# A nanobody against a bacterial DUF5615 domain-containing protein

Target, the DUF5615 domain-containing protein: MRFLLDNDMPDVVARVLVEAGHEVMLLRNVLPKKSVDSAVLDYATANALLLITCNRDDFIPLASTRAHSGLIILIRRRSRILECAKLLRLLESAGDSGLAGNINFA

Starting nanobody, numbered sequentially along its chain: EVQLVESGGGVVQPGGSLRLSCAASGFPGGIHIGYWYRQAAGIERELIASISYSGVTEYVDSVKGRFTISRDNSENTMYLQMNSLRAEDTGLYYCAANFFGDTSDLAYWGQGTLVTVSS

This is the structural model for those sequences.
């Protein structure tokens, strides 16, 4: 799968996704740091990337009103291990068909 | 009924090794995500390692390079190999798991196995 990681993602999330065999793009490497959230979601959509973010309040409303390639809300937890484990569980159970164009929580 | 049963705990000298096992039963889908937690006296329970179905692992820094989580899906069992043990590794070790086909977000827990590292 191909992912765009929002700037609020811990670096370990990128590492475990690569270890799982996924392609990862970091938002800070592809758009200016002051890019508005709609531009971020549209960039992900134009490039067929699944967007991962902790910022549900900004992105869920945007994704509900426009086409997108998939949005994953990573729920912040006390342990980075648990955050990564919940993400991997979602990816392994939902697959491409469950994630593409949908809003999912990890 | 879903059960996770830990085994392999015991008393070991600093620098020694132990292998913990966690056998799961009672859910048709088998282990999806496996976890090991530990709890030292007076401290909150800490998640120390996880393993995904595809074998992706993650560890807390304090055990990285010394502990290895692994799994045998044919036996519905996961393991924690603990090497280079230290006094601070003493505690009650729990396995936990999510299962395939379980739509709940809740993990199931074992009863724990005691590991004591003492000179």
């Amino acid at each position: 799968m191909r992912f765009l990681l929002d700037n609020d993602m811990p670096d370990v999330v990128a590492r475990v996704l690569v270890e799982a065999g996924h392609e990862v793009m970091l938002l800070r490497n592809v758009l200016p740091k002051k890019s508005v959230d709609s531009a971020v979601l549209d960039y992900a959509t134009a490039n067929a990337l699944l967007l991962i973010t902790c910022n549900r309040d900004d992105f869920i409303p945007l994704a509900s009103t426009r086409a997108h390639s998939g949005l994953i809300i990573l729920i912040r937890r006390r342990s980075r291990i648990l955050e990564c484990a919940k993400l991997l569980r979602l990816l392994e159970s939902a697959g491409d068909s469950g994630l593409a164009g949908n809003i999912n929580f990890a | 009924e879903v059960q996770l049963v830990e085994s392999g705990g015991g008393v070991v000298q600093p620098g020694g090794s132990l292998r913990l096992s966690c056998a799961a039963s009672g859910f048709p889908g088998g282990i999806h995500i496996g976890y090991w937690y530990r709890q030292a006296a007076g401290i909150e329970r800490e998640l120390i390692a996880s393993i995904s179905y595809s074998g992706v692992t993650e560890y807390v820094d304090s055990v990285k390079g010394r502990f290895t989580i692994s799994r045998d899906n044919s036996e519905n069992t996961m393991y924690l190999q603990m090497n280079s043990l230290r006094a601070e590794d003493t505690g009650l070790y729990y396995c936990a798991a999510n299962f395939f086909g379980d739509t709940s977000d809740l993990a199931y827990w074992g009863q724990g196995t005691l590991v004591t590292v003492s000179s």

All structures and binding effects described here, however reasonable they seem, were computed rather than measured.

## CDR2 and CDR3 side chains

The first round made the substitution E58W in the nanobody's CDR2, and it was predicted to diminish binding greatly. In the parent, meaning the best design so far, E58 formed a salt bridge with target R15 and lay against target I81. Tryptophan removed the charge and may have been too bulky for the site, but the variant could not be placed reliably on the target.

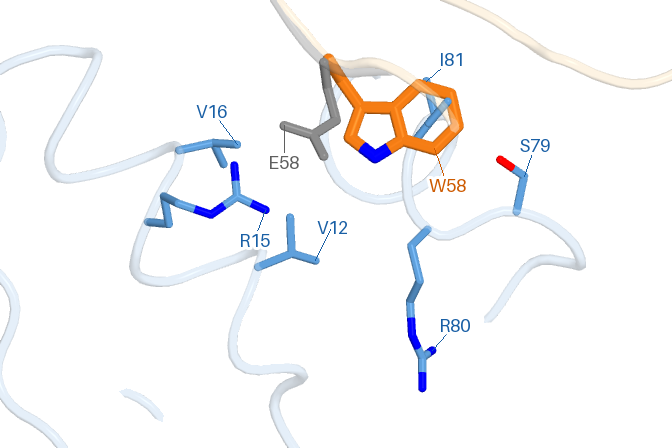
E58W laid onto the parent's pose near target R15, V16 and I81, with the old side chain gray, the new one orange and target residues blue. Only one of the repeated predictions is pictured each time, with dashes for its possible hydrogen bonds; the discussion ignores those that don't recur across predictions.

S52R, also in CDR2, gave a much poorer predicted binder. The small serine had rested against target L88 while hydrogen-bonding to target E92. Arginine can pair with glutamate in principle, but there was probably too little room for it here, although no dependable model emerged to confirm this.

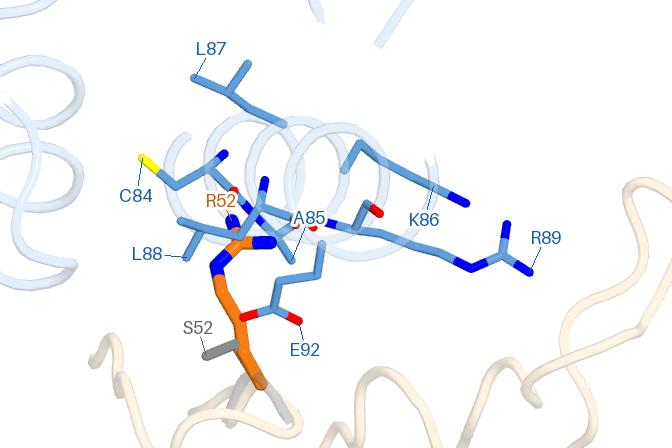
S52R overlaid on the parent's pose, with target L88, R89 and E92.

In CDR3, N98V was expected to reduce affinity sharply. The parent's asparagine lay against target R89, whereas the valine's contacts remained uncertain. A branched, nonpolar side chain was plausibly a poor neighbour for this charged part of the target.

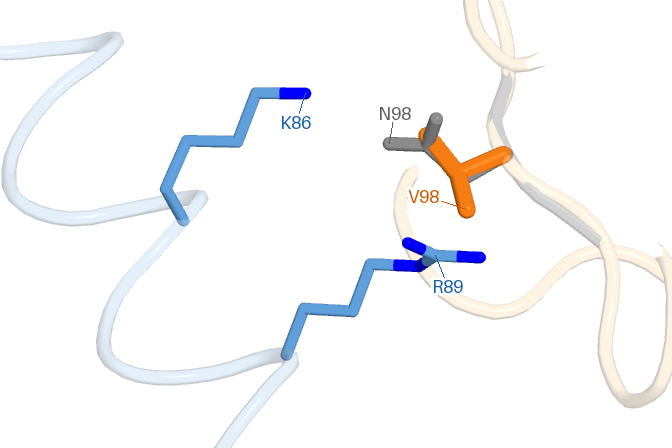
N98V set into the parent's pose beside target K86 and R89.

The next round, D102W, was predicted to be very harmful. D102 had hydrogen-bonded to target R89 through its backbone, which tryptophan could in principle also do, so that contact alone did not explain the result. The variant gave no trustworthy complex, and a change in the shape or charge of CDR3 was only a possible cause.

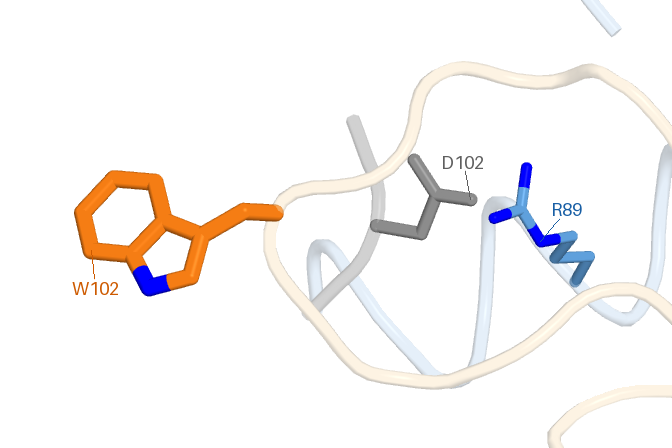
D102W superimposed on the parent's pose near target R89.

## Around target E92 and its basic neighbours

With S54R in CDR2, the still unaltered starting design was predicted to bind better. Serine had hydrogen-bonded to target E92; arginine bonded to the same residue through its backbone and also lay against it. The added contact and a positive charge near the glutamate may both have helped, though no salt bridge was seen. S54R was carried forward.

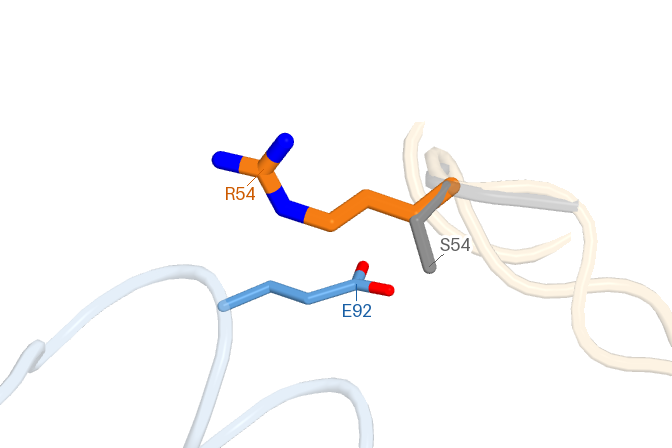
S54R beside target E92.

On this new parent, Y53E was predicted to diminish binding severely. Y53 had made a backbone hydrogen bond to target E92, and no convincing arrangement was found for the variant. Placing one carboxylate near another probably caused repulsion, although loss of the aromatic ring could also have mattered.

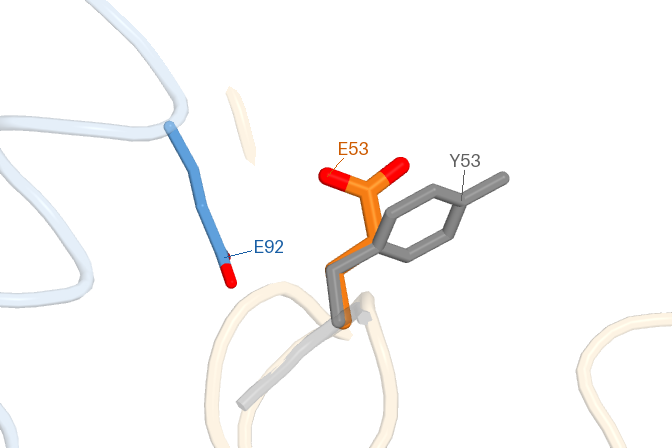
Y53E overlaid on the parent's pose near target E92.

D105S, in CDR3, produced a far poorer predicted binder. The parent's aspartate formed salt bridges with target R77, K86 and R89, along with a backbone hydrogen bond to K86. The variant's placement was unresolved, but a neutral serine could not have supplied those salt bridges, which likely accounted for the loss.

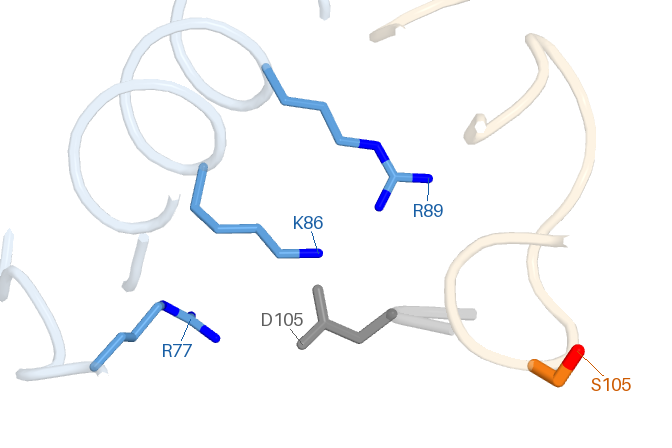
D105S set into the parent's pose among target R77, K86 and R89.

The CDR1 substitution H32Q was predicted to be harmless but no improvement, and it was not kept. Histidine had touched target R89 and E92 and hydrogen-bonded to E92. Glutamine stayed against R89 and bonded instead to that residue, including its backbone, and to target S93, while nanobody S52 lost its bond to E92. The gains and losses appeared to cancel.

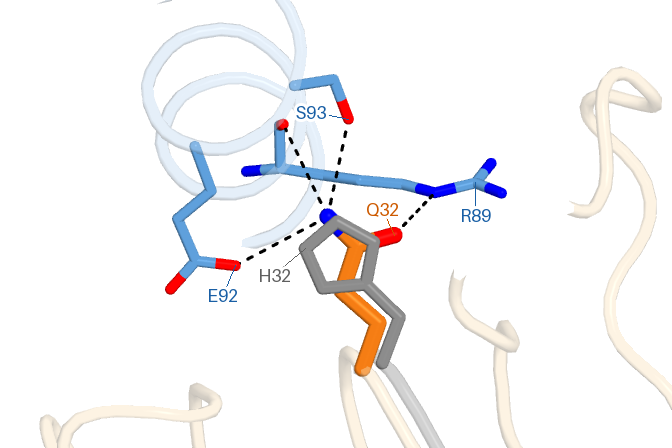
H32Q with target R89, E92 and S93.

D105W was expected to reduce affinity greatly. Like serine, tryptophan lacked the charge that had paired D105 with target R77, K86 and R89, and its own contacts could not be established. Similar results from a small and a large neutral residue suggested that the missing charge mattered more than size.

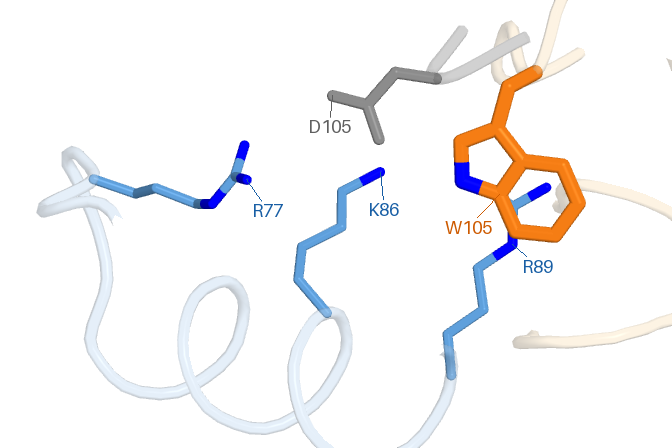
D105W superimposed on the parent's pose, with target R77, K86 and R89.

## The nonpolar surface near target A20

A round with V56Y in CDR2 left predicted binding about the same, so the parent kept its valine. Valine had contacted target V16, E19, A20 and L88, of which tyrosine retained only A20. Elsewhere, nanobody N98 gained a hydrogen bond to target K86, and nanobody E58 met target V16 but also approached the like-charged E19. These adjustments may have offset the lost packing.

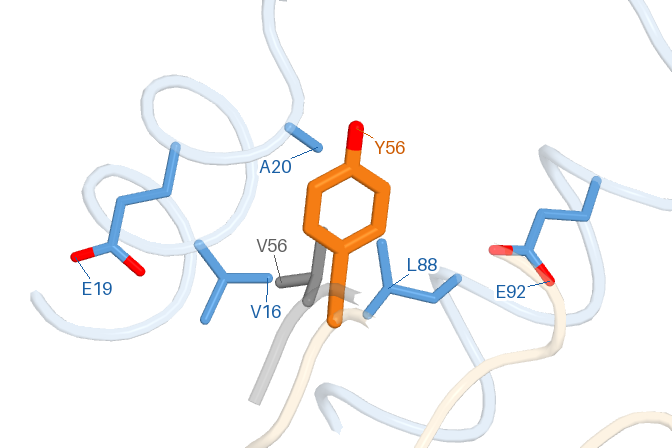
V56Y near target V16, E19, A20 and L88.

## Facing target K86 and R89

N98D was predicted to boost binding greatly. Asparagine had simply rested against target R89; aspartate preserved that contact and added salt bridges with target K86 and R89. Because the two side chains are nearly the same shape, the gain most likely came from adding charge where the fit was already suitable. Nanobody E58 moved close to the like-charged target E19, apparently at a tolerable cost. N98D joined S54R in the parent.

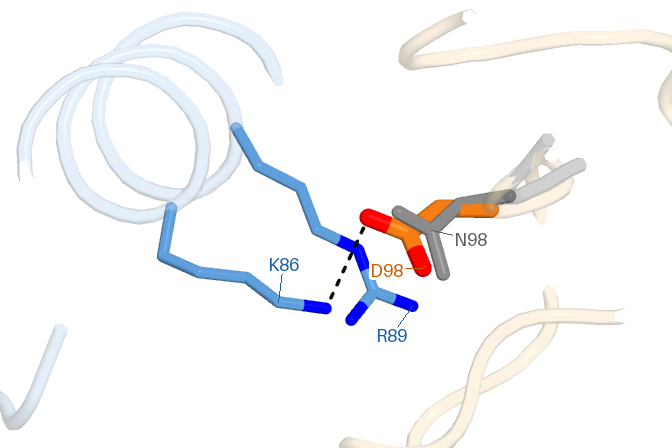
N98D with target K86 and R89.

With I33T in CDR1, the nanobody was predicted to bind far worse. Isoleucine had lain against target R89, whereas threonine only grazed R89 and A85. The adjacent nanobody residue H32 also lost its hydrogen bond to target E92 and its contact with S93. The larger nonpolar side chain therefore seemed both to support the target's arginine and to hold its own neighbour in position.

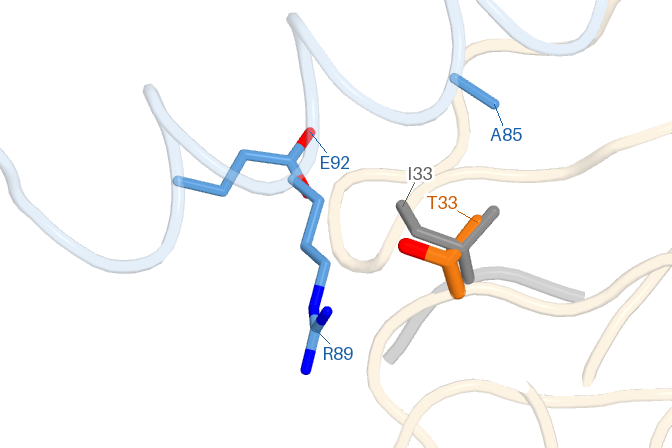
I33T near target A85, R89 and E92.

D105E was predicted to be harmful. In this parent, D105 formed salt bridges with target R77 and K86 and a backbone hydrogen bond to K86, but glutamate kept only the bridge to R77. The salt bridge from nanobody E44 to target R78 also disappeared, as did the backbone bond from nanobody S104 to target R89. With the charge unchanged, the extra methylene group presumably disturbed the geometry of this network.

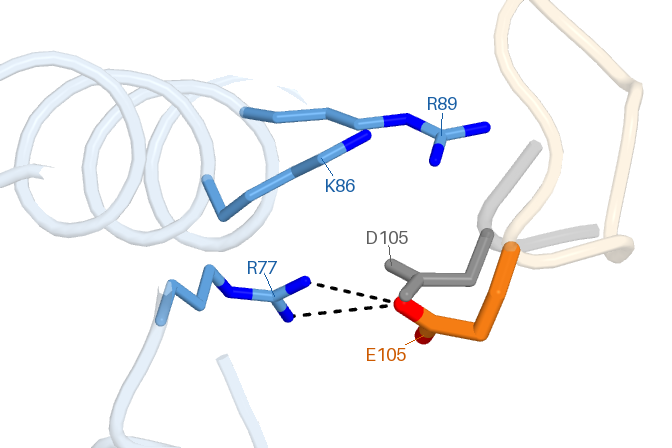
D105E among target R77, K86 and R89.

## Between target V16 and I81

E58Y made a much poorer predicted binder. Glutamate had paired with target R15 and touched V16 and I81, although it sat near the like-charged E19. Tyrosine contacted target V12 and I81, giving up both the salt bridge and V16, and nanobody E44 lost its bridge to target R78. As with tryptophan, an aromatic ring seemed to fit too poorly to repay what it displaced.

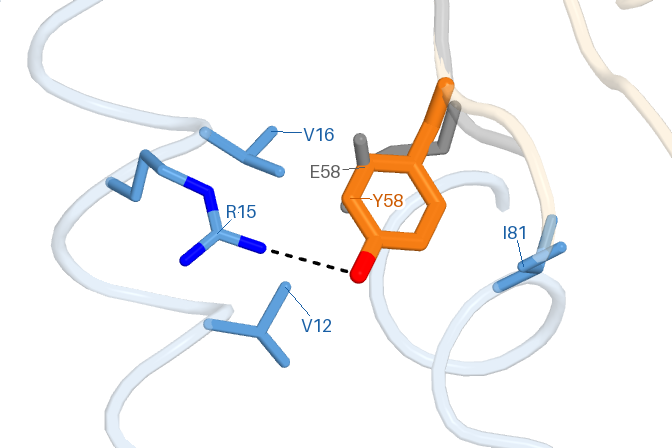
E58Y with target V12, R15, V16 and I81.

At the same position, E58L was expected to enhance affinity. Leucine also gave up the bridge to target R15, but it kept V16 and I81, reached C84 and A85, and removed the negative charge near E19. Nanobody V60 lost its contact with I81. The salt bridge was thus dispensable, apparently provided that its replacement nestled into the nonpolar patch in a way the aromatic rings did not. E58L was carried forward.

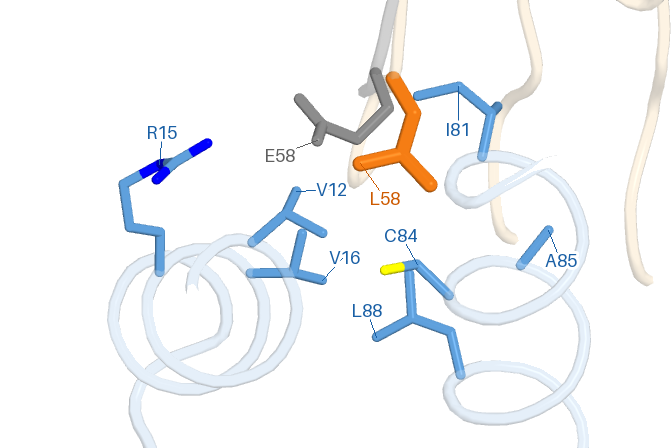
E58L with target R15, V16, I81, C84 and A85.

## CDR3 against the basic patch

D98E was predicted to diminish binding, and the parent retained aspartate. Both acids formed salt bridges with target K86 and R89, but glutamate leaned against K86 where aspartate had leaned against R89. Nanobody I33 gained contact with target A85, and nanobody F99 gained a backbone bond to R89. Against this, the bonds from nanobody H32 to target E92 and from the S104 backbone to R89 were lost. The longer side chain probably maintained its charge pairing at the expense of the surrounding fit.

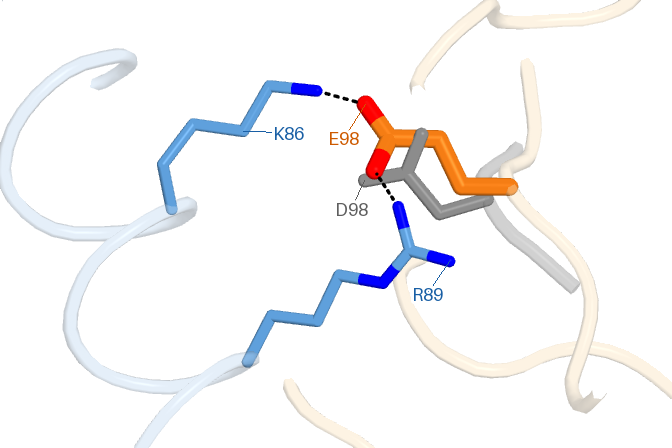
D98E beside target K86 and R89.

## What the target favored

The best design carried S54R, E58L and N98D, and it was predicted to bind far better than the starting nanobody.

Its sequence: EVQLVESGGGVVQPGGSLRLSCAASGFPGGIHIGYWYRQAAGIERELIASISYRGVTLYVDSVKGRFTISRDNSENTMYLQMNSLRAEDTGLYYCAADFFGDTSDLAYWGQGTLVTVSS

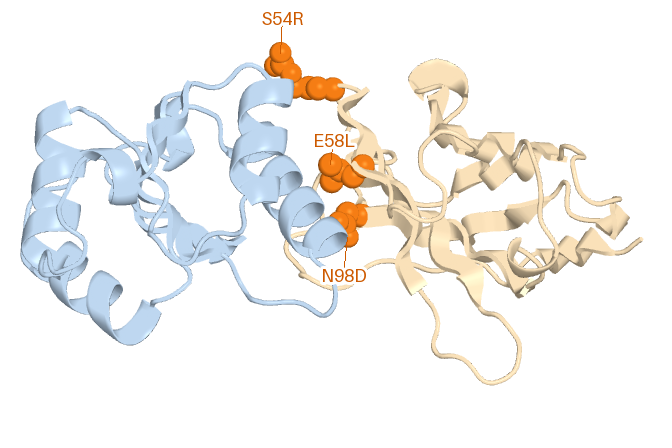
The whole final complex, with the target pale blue, the nanobody pale orange and the side chains of R54, L58 and D98 as orange spheres.

The predictions favored short acidic side chains facing the target's basic R77, K86 and R89. Aspartate was the best residue tried at nanobody positions 98 and 105, where glutamate was an inferior substitute and neutral residues fared far worse. Target R89 was further held by the nonpolar side chain of nanobody I33 and the backbones of D102 and S104.

Around target E92, the preferred nanobody residues were a small serine at 52, tyrosine rather than an acid at 53, and arginine at 54. The patch formed by target V16, I81, C84 and A85 favored a medium-sized aliphatic residue, leucine, at nanobody position 58. Positions 32 and 56 tolerated glutamine and tyrosine, respectively, without benefit. Nanobody Y35 and L47 covered target L82 and its neighbours, and E44 paired with target R78, but their importance went untested.

The modelled results argued against bulky replacements at nanobody positions 52, 58, 102 and 105, a smaller polar residue at 33, and added negative charge beside target E92. Complementary charge was predicted to help most where the side chain also had the length and shape to fit.